A binder for this site on the putative nucleoside diphosphate kinase regulator from Roseobacteraceae faced a mixed chemical problem. Charged side chains lay among hydrophobic ones and loop backbone, so covering the greasy patches risked burying polar groups without a partner.

Target sequence: MESHMTQLRKSSRGFGRRPKVVICSDTLDRLESLAEGALQRNPDLADRLLGELGRARIVPPARLPANVVAIGRAVTYRDETTGLAKSVVPVFPEDADIARGRISVLTPIGVALIGLAEGAAIPWETRDGSRRVLSVLSVTSQDAAEGLEA

The starting design, a 92-residue minibinder: GSESSWSAEEKREKAKELLEIADIPEDWFDEKFAERVKALLEYILDLVDGGGGDDEESEEEKRELREELKDLKEDFKDQYPDVIRLLEKLVN

Modelled complex:
Amino acid sequence: MESHMTQLRKSSRGFGRRPKVVICSDTLDRLESLAEGALQRNPDLADRLLGELGRARIVPPARLPANVVAIGRAVTYRDETTGLAKSVVPVFPEDADIARGRISVLTPIGVALIGLAEGAAIPWETRDGSRRVLSVLSVTSQDAAEGLEA
Amino acid sequence: GSESSWSAEEKREKAKELLEIADIPEDWFDEKFAERVKALLEYILDLVDGGGGDDEESEEEKRELREELKDLKEDFKDQYPDVIRLLEKLVN
């Protein structure tokens, strides 16, 4: 029992260094308002987003790196346990279109990814309590949706 | 939205499409939302397939669906508003 608890605590501490989060100053107020508006109905998710925003490096639009997850950018991430990759575009709720992978940033995966750079890895917990690692493989500055002219 | 109502076949197709979305993106859906949406869609499909259109029992079931959808909307309006709009169209 005690050796298993010690190993679990060591794993948690290795996971305790969170990757840097960079947020564009032109979206910060809307992100904060979105999270604050959800505090009553979805306190855990709202608190997670506010926590990420509170520790973020805030930069003006001209200094936002192209490889950082931001509203409207396509993100490819990989579950390092299964090897499966998926793509999403974090958006504000009014722009959600889940059939095309455009998801509200105020969802578990949206909160986990916002502000992360390519190469970042984050802990992820599945519904059944399994722990996984998600890695940001690529960020595209514009939506690659079918409606864009090639 | 009663202006552009779907036929029973169109509702069945849309409900099946939403069920696939709710099952596939496990990473994207809040667990409580996924469970409630799935239950709603299965109930809608039973109602459409069962032919329970206009009798008193069917109208009461539709009223209960609208109330559950209203509660779902309040709980998740900032997370999945697009899915909620599709559900509203299925229930009307």

All structures and effects described here came from computation and not from experiment. Each round made one change to the parent, the best design up to that point.

Round 1 made the change Tyr80→Arg in a binder loop, where the tyrosine packed against target Thr107. Predicted affinity was severely compromised. No reliable bound arrangement emerged, which suggested that a flexible, charged chain could not stand in for the ring.

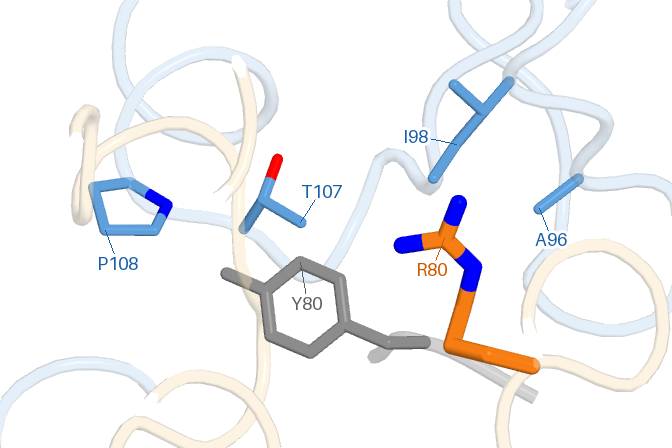
Tyr80→Arg near target Ala96, Ile98, Thr107 and Pro108, with the old side chain gray, the new one orange and target residues blue. Each close-up shows one of several predicted models, with close polar atoms joined by dashes; the discussion ignores those that don't recur across predictions.

Round 2 tried Glu31→Val in the binder's second helix, where the glutamate lay against target Arg127. Applied to the parent, it yielded a roughly equivalent binder in the prediction. Valine made no steady target contact, while binder Asp78 gained a salt bridge to target Arg41. The contact at position 31 seemed dispensable, and the parent stayed.

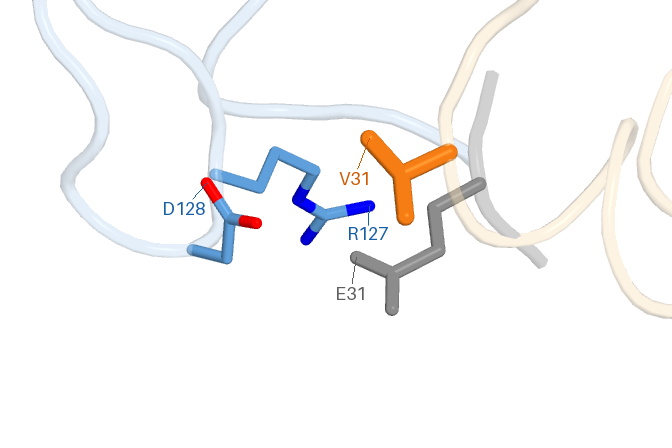
Glu31→Val beside target Arg127 and Asp128.

Round 3 introduced Trp28→Leu at a loop residue that hydrogen-bonded to target Tyr77 and packed on Val88, Ile98, Gly101 and Ile103. The sequence containing it was predicted to bind about as tightly as the parent. Leucine retained only Ile98, and binder Asp82 lost both its packing on Ile98 and its closeness to the like-charged target Asp97. The contacts did not readily explain why losing so much cost so little. Tryptophan remained.

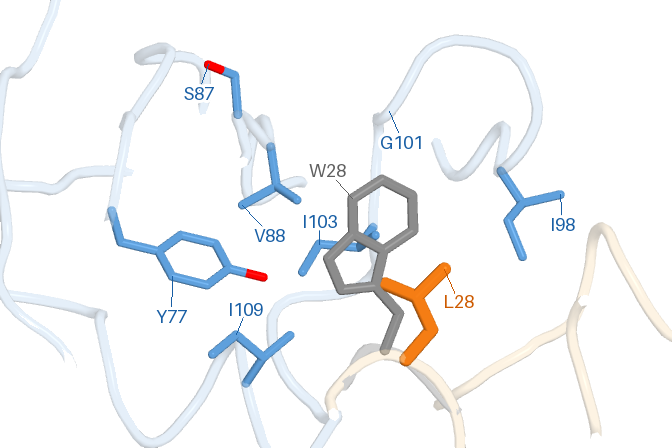
Trp28→Leu among target Tyr77, Ser87, Val88, Ile98, Gly101, Ile103 and Ile109.

Round 4 tested Asp82→Leu near the start of the binder's fourth helix. The aspartate packed on target Ala96, Asp97 and Ile98 and hydrogen-bonded to the Ile98 backbone, despite the nearby negative charge of Asp97. Far weaker binding was computed, with no trustworthy placement on the target. Leucine's side chain cannot hydrogen-bond, so that bond probably mattered more than relief from repulsion.

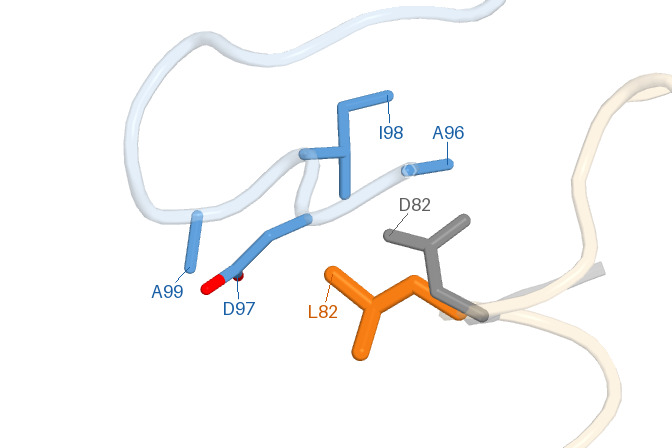
Asp82→Leu laid onto the parent's pose, with target Ala96, Asp97, Ile98 and Ala99.

Round 5 put a smaller, branched residue against the same target stretch, Ala96 to Ile98, with Asp82→Val. Predicted affinity fell sharply, and again the complex could not be modelled with confidence. Valine is close to aspartate in size, so bulk alone seemed an unlikely explanation.

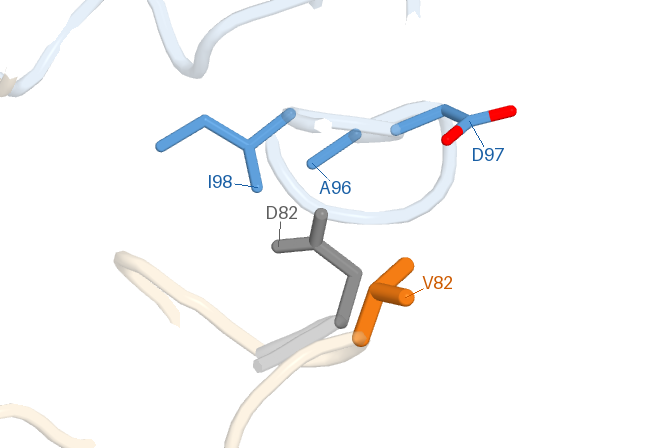
Asp82→Val laid onto the parent's pose, with target Ala96, Asp97 and Ile98.

Round 6 returned to the tyrosine resting on target Thr107, with Tyr80→Leu. This yielded a much looser binder in the prediction, with no dependable pose. Neither arginine nor leucine had served, so the position probably needed something particular to tyrosine, such as its flat ring or hydroxyl.

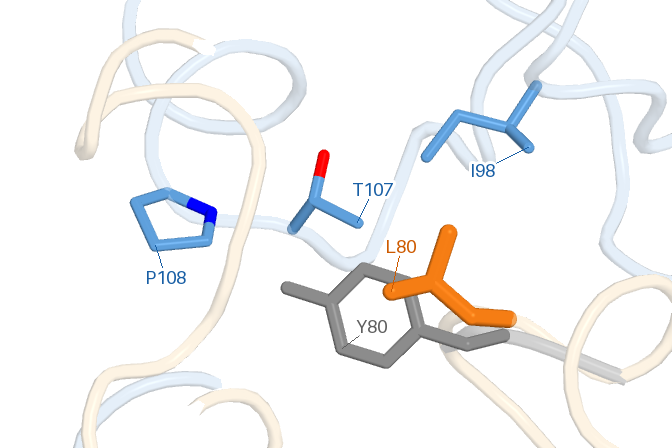
Tyr80→Leu near target Ile98, Thr107 and Pro108.

Round 7 neutralized the binder glutamate lying on target Arg127, through Glu31→Gln. This sequence was expected to bind with essentially unchanged tightness. Glutamine still packed on Arg127 and, like valine, implied that a negative charge here added little. The parent was kept.

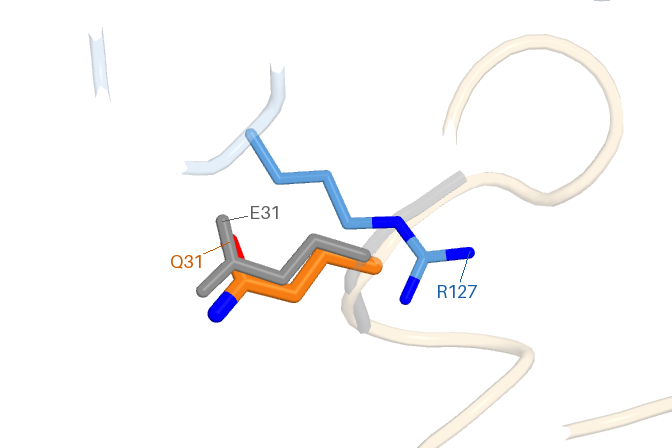
Glu31→Gln beside target Arg127.

Round 8 made Glu26→Trp at a loop position that also packed on target Arg127. The computation gave weaker binding. Tryptophan only grazed target Asp79, Trp124, Arg132 and Leu134, and the salt bridge to target Arg41 passed from binder Glu74 to Asp78. The large ring apparently gave up Arg127 without finding a snug alternative.

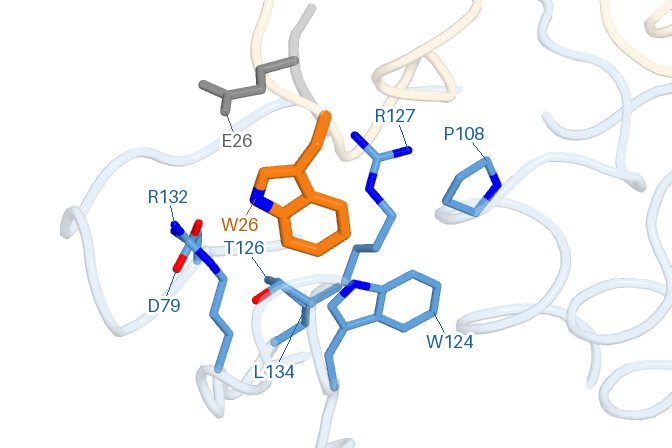
Glu26→Trp with target Asp79, Pro108, Trp124, Thr126, Arg127, Arg132 and Leu134.

Round 9 tried Asp82→Met, offering a flexible chain in place of the aspartate bonded to the target's Ile98 backbone. Predicted affinity was badly compromised, and no credible complex formed. Flexibility evidently did not make up for the missing polar group.

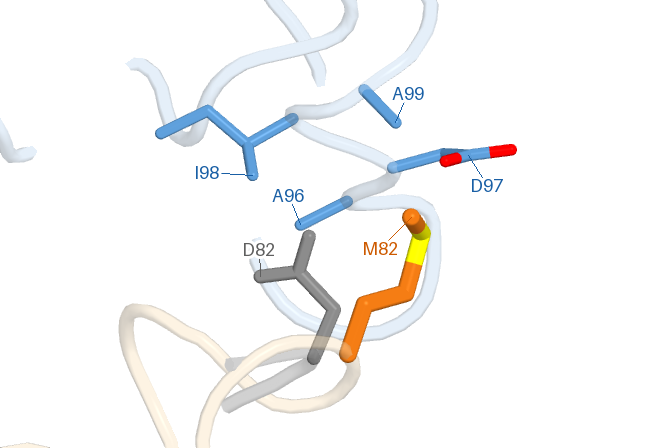
Asp82→Met laid onto the parent's pose, with target Ala96, Asp97, Ile98 and Ala99.

Round 10 applied Glu74→Asp in the binder's third helix, shortening a residue that packed on target Arg41 and formed a salt bridge with it. The resulting binder was predicted to be about equal to the parent, which stayed. Aspartate scarcely reached Arg41, so this particular bridge appeared to contribute little.

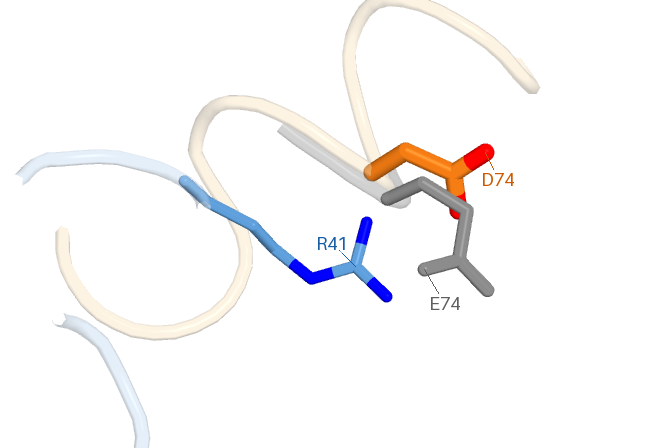
Glu74→Asp near target Arg41.

Round 11 placed a polar ring at the aspartate facing target Ala96, Asp97 and Ile98, with Asp82→His. The sequence was predicted to bind far more loosely and had no convincing pose. Histidine can hydrogen-bond, so the four substitutions together suggested a need for aspartate's compact geometry, its charge, or both.

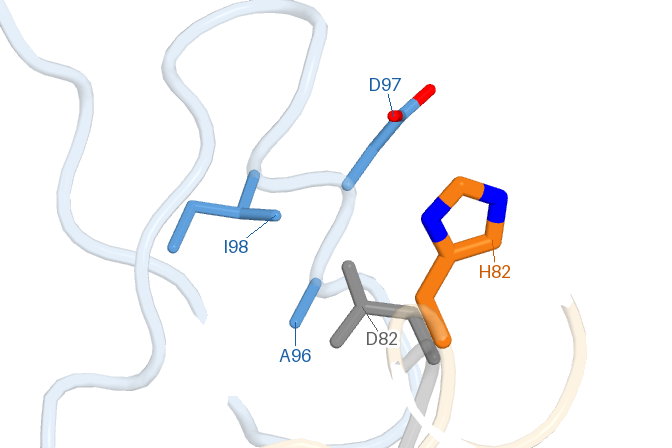
Asp82→His beside target Ala96, Asp97 and Ile98.

Round 12 lengthened a loop residue through Asp27→Glu. The aspartate had hydrogen-bonded to target Tyr77 and formed a salt bridge with Lys86. Tighter binding was computed, and this design became the parent. Glutamate gave up the bridge but kept the hydrogen bond, packed on target Tyr77, Ile109 and Trp124, and made a backbone-to-backbone hydrogen bond with Ile109. Binder Pro25 now touched target Lys86, while binder Glu26 packed on target Thr126 and bonded to the Arg127 backbone. The extra methylene probably let the whole loop settle more closely.

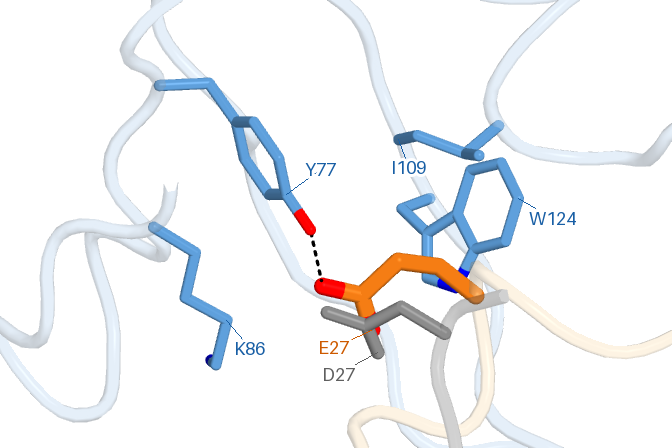
Asp27→Glu among target Tyr77, Lys86, Ile109 and Trp124.

Round 13 made Asp75→Ala in the binder's third helix, where the aspartate only brushed target Arg41. Predicted affinity was essentially unaltered. Alanine made similarly faint contact, as one might expect at the rim of an interface, and was not carried forward.

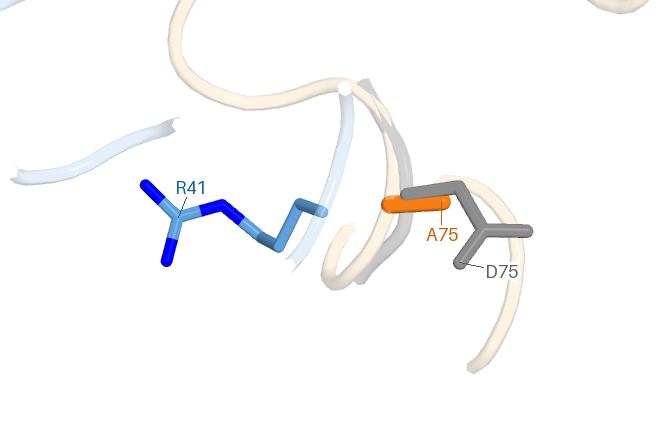
Asp75→Ala near target Arg41.

Round 14 reversed a charge with Glu27→Arg, at the residue lying against target Tyr77, Ile109 and Trp124. This yielded a far looser binder in the model. The pose shifted, with arginine bonding to the backbone of target Ala99 and binder Phe29 packing on target Ile109. The contacts recently gained by binder Pro25 and Glu26 disappeared. A long positive side chain was probably unwelcome near target Lys86.

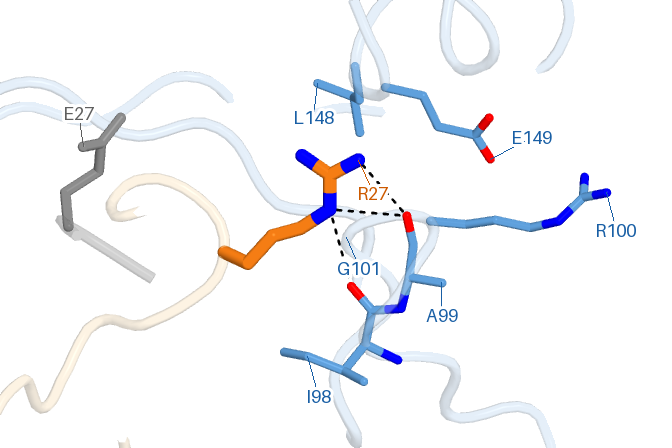
Glu27→Arg with the parent laid onto the new pose, showing target Ile98, Ala99, Arg100, Gly101, Leu148 and Glu149.

Round 15 tested Lys77→Asp at a binder loop lysine that sat close to the like-charged target Arg41. The sequence was predicted to bind more loosely. Aspartate found no steady partner, and neighboring binder Asp78 lost its packing on target Leu34. Simple charge pairing did not explain this; the substitution may have disturbed the loop.

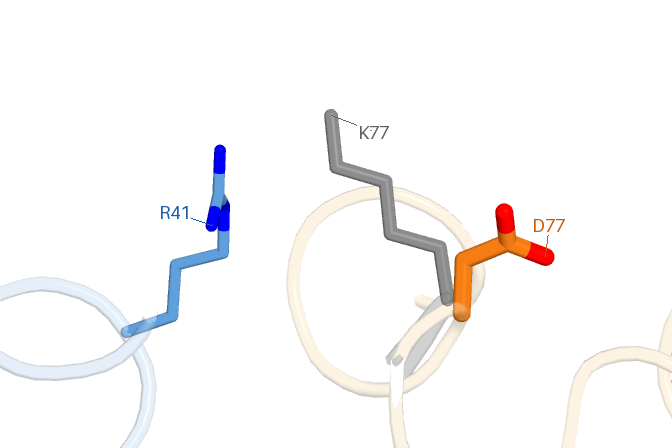
Lys77→Asp near target Arg41.

Round 16 made Gln79→Glu in the same binder loop. The glutamine hydrogen-bonded to target Asn42 and to the backbone of Leu106, on which it also packed. Computed binding was tighter, making this the new parent. Glutamate kept the Asn42 bond and Leu106 packing, lost the backbone bond, and formed a salt bridge with target Arg41. Binder Lys77 and Asp78 gained packing on target Arg41 and Pro93, respectively, although binder Glu27 lost its backbone bond to target Ile109. The likely benefit was a charge placed within reach of Arg41 with almost no change in shape.

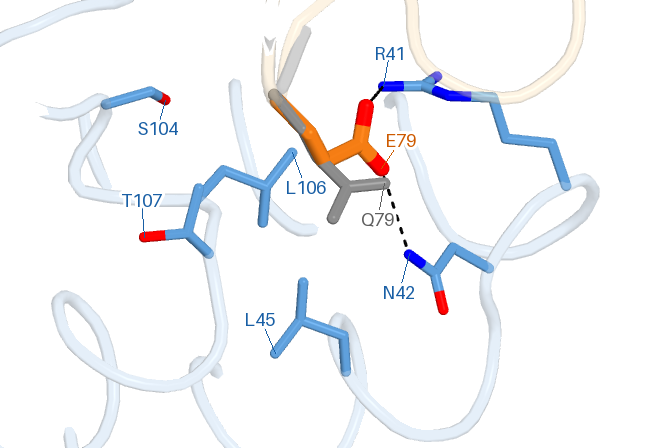
Gln79→Glu among target Arg41, Asn42, Leu45, Ser104, Leu106 and Thr107.

Round 17 introduced Pro25→Gln, replacing a loop proline that packed on target Lys86. Predicted affinity improved, and the change was kept. Glutamine both packed on Lys86 and hydrogen-bonded to it, while the backbone of binder Ile24 and the neighboring Glu27 also engaged that lysine. Binder Tyr80 gained packing on target Ile98. In exchange, binder Glu27 and Trp28 left target Ile109, and binder Glu26 lost its bond to the target's Arg127 backbone. A polar side chain and a freer backbone probably helped the loop gather around Lys86.

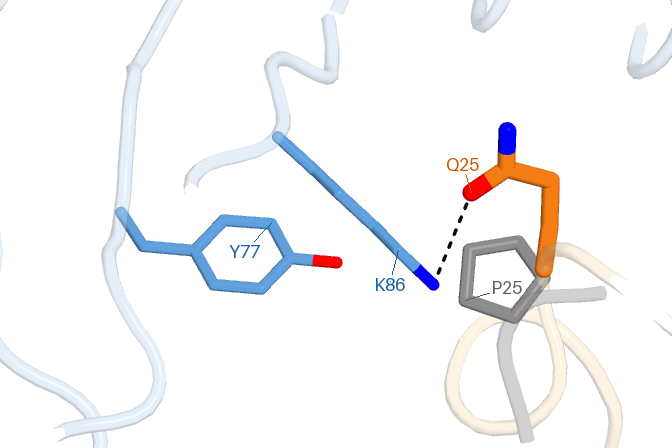
Pro25→Gln beside target Tyr77 and Lys86.

The best design carried Asp27→Glu, Gln79→Glu and Pro25→Gln. It was predicted to bind far better than the starting design, with a confidently modelled interface.

Final sequence: GSESSWSAEEKREKAKELLEIADIQEEWFDEKFAERVKALLEYILDLVDGGGGDDEESEEEKRELREELKDLKEDFKDEYPDVIRLLEKLVN

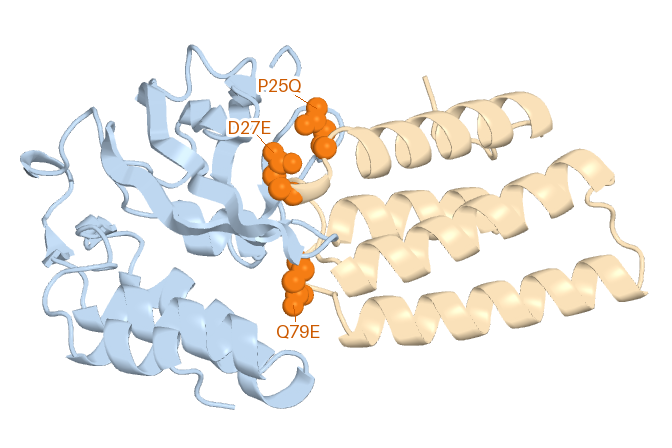
The whole final complex, with the target pale blue, the binder pale orange and side chains differing from the start as orange spheres.

The predictions favored a binder that met this target with two loops and the start of a helix. In the first loop, they favored glutamine at binder position 25 and glutamates at 26 and 27, facing target Lys86, Arg127 and Tyr77. In the second region, they favored glutamate at 79 for target Arg41 and Asn42, tyrosine at 80 against Thr107 and Ile98, and aspartate at 82 for the backbone around Ile98. Binder positions 31, 74 and 75 tolerated the changes tried, as did 28 with leucine, though none gained from them. The predictions argued against replacing Tyr80 or Asp82, and against tryptophan at 26, arginine at 27 or aspartate at 77. Well-placed polar groups were favored over added hydrophobic bulk, and a nearby like charge was not reason enough to replace a residue.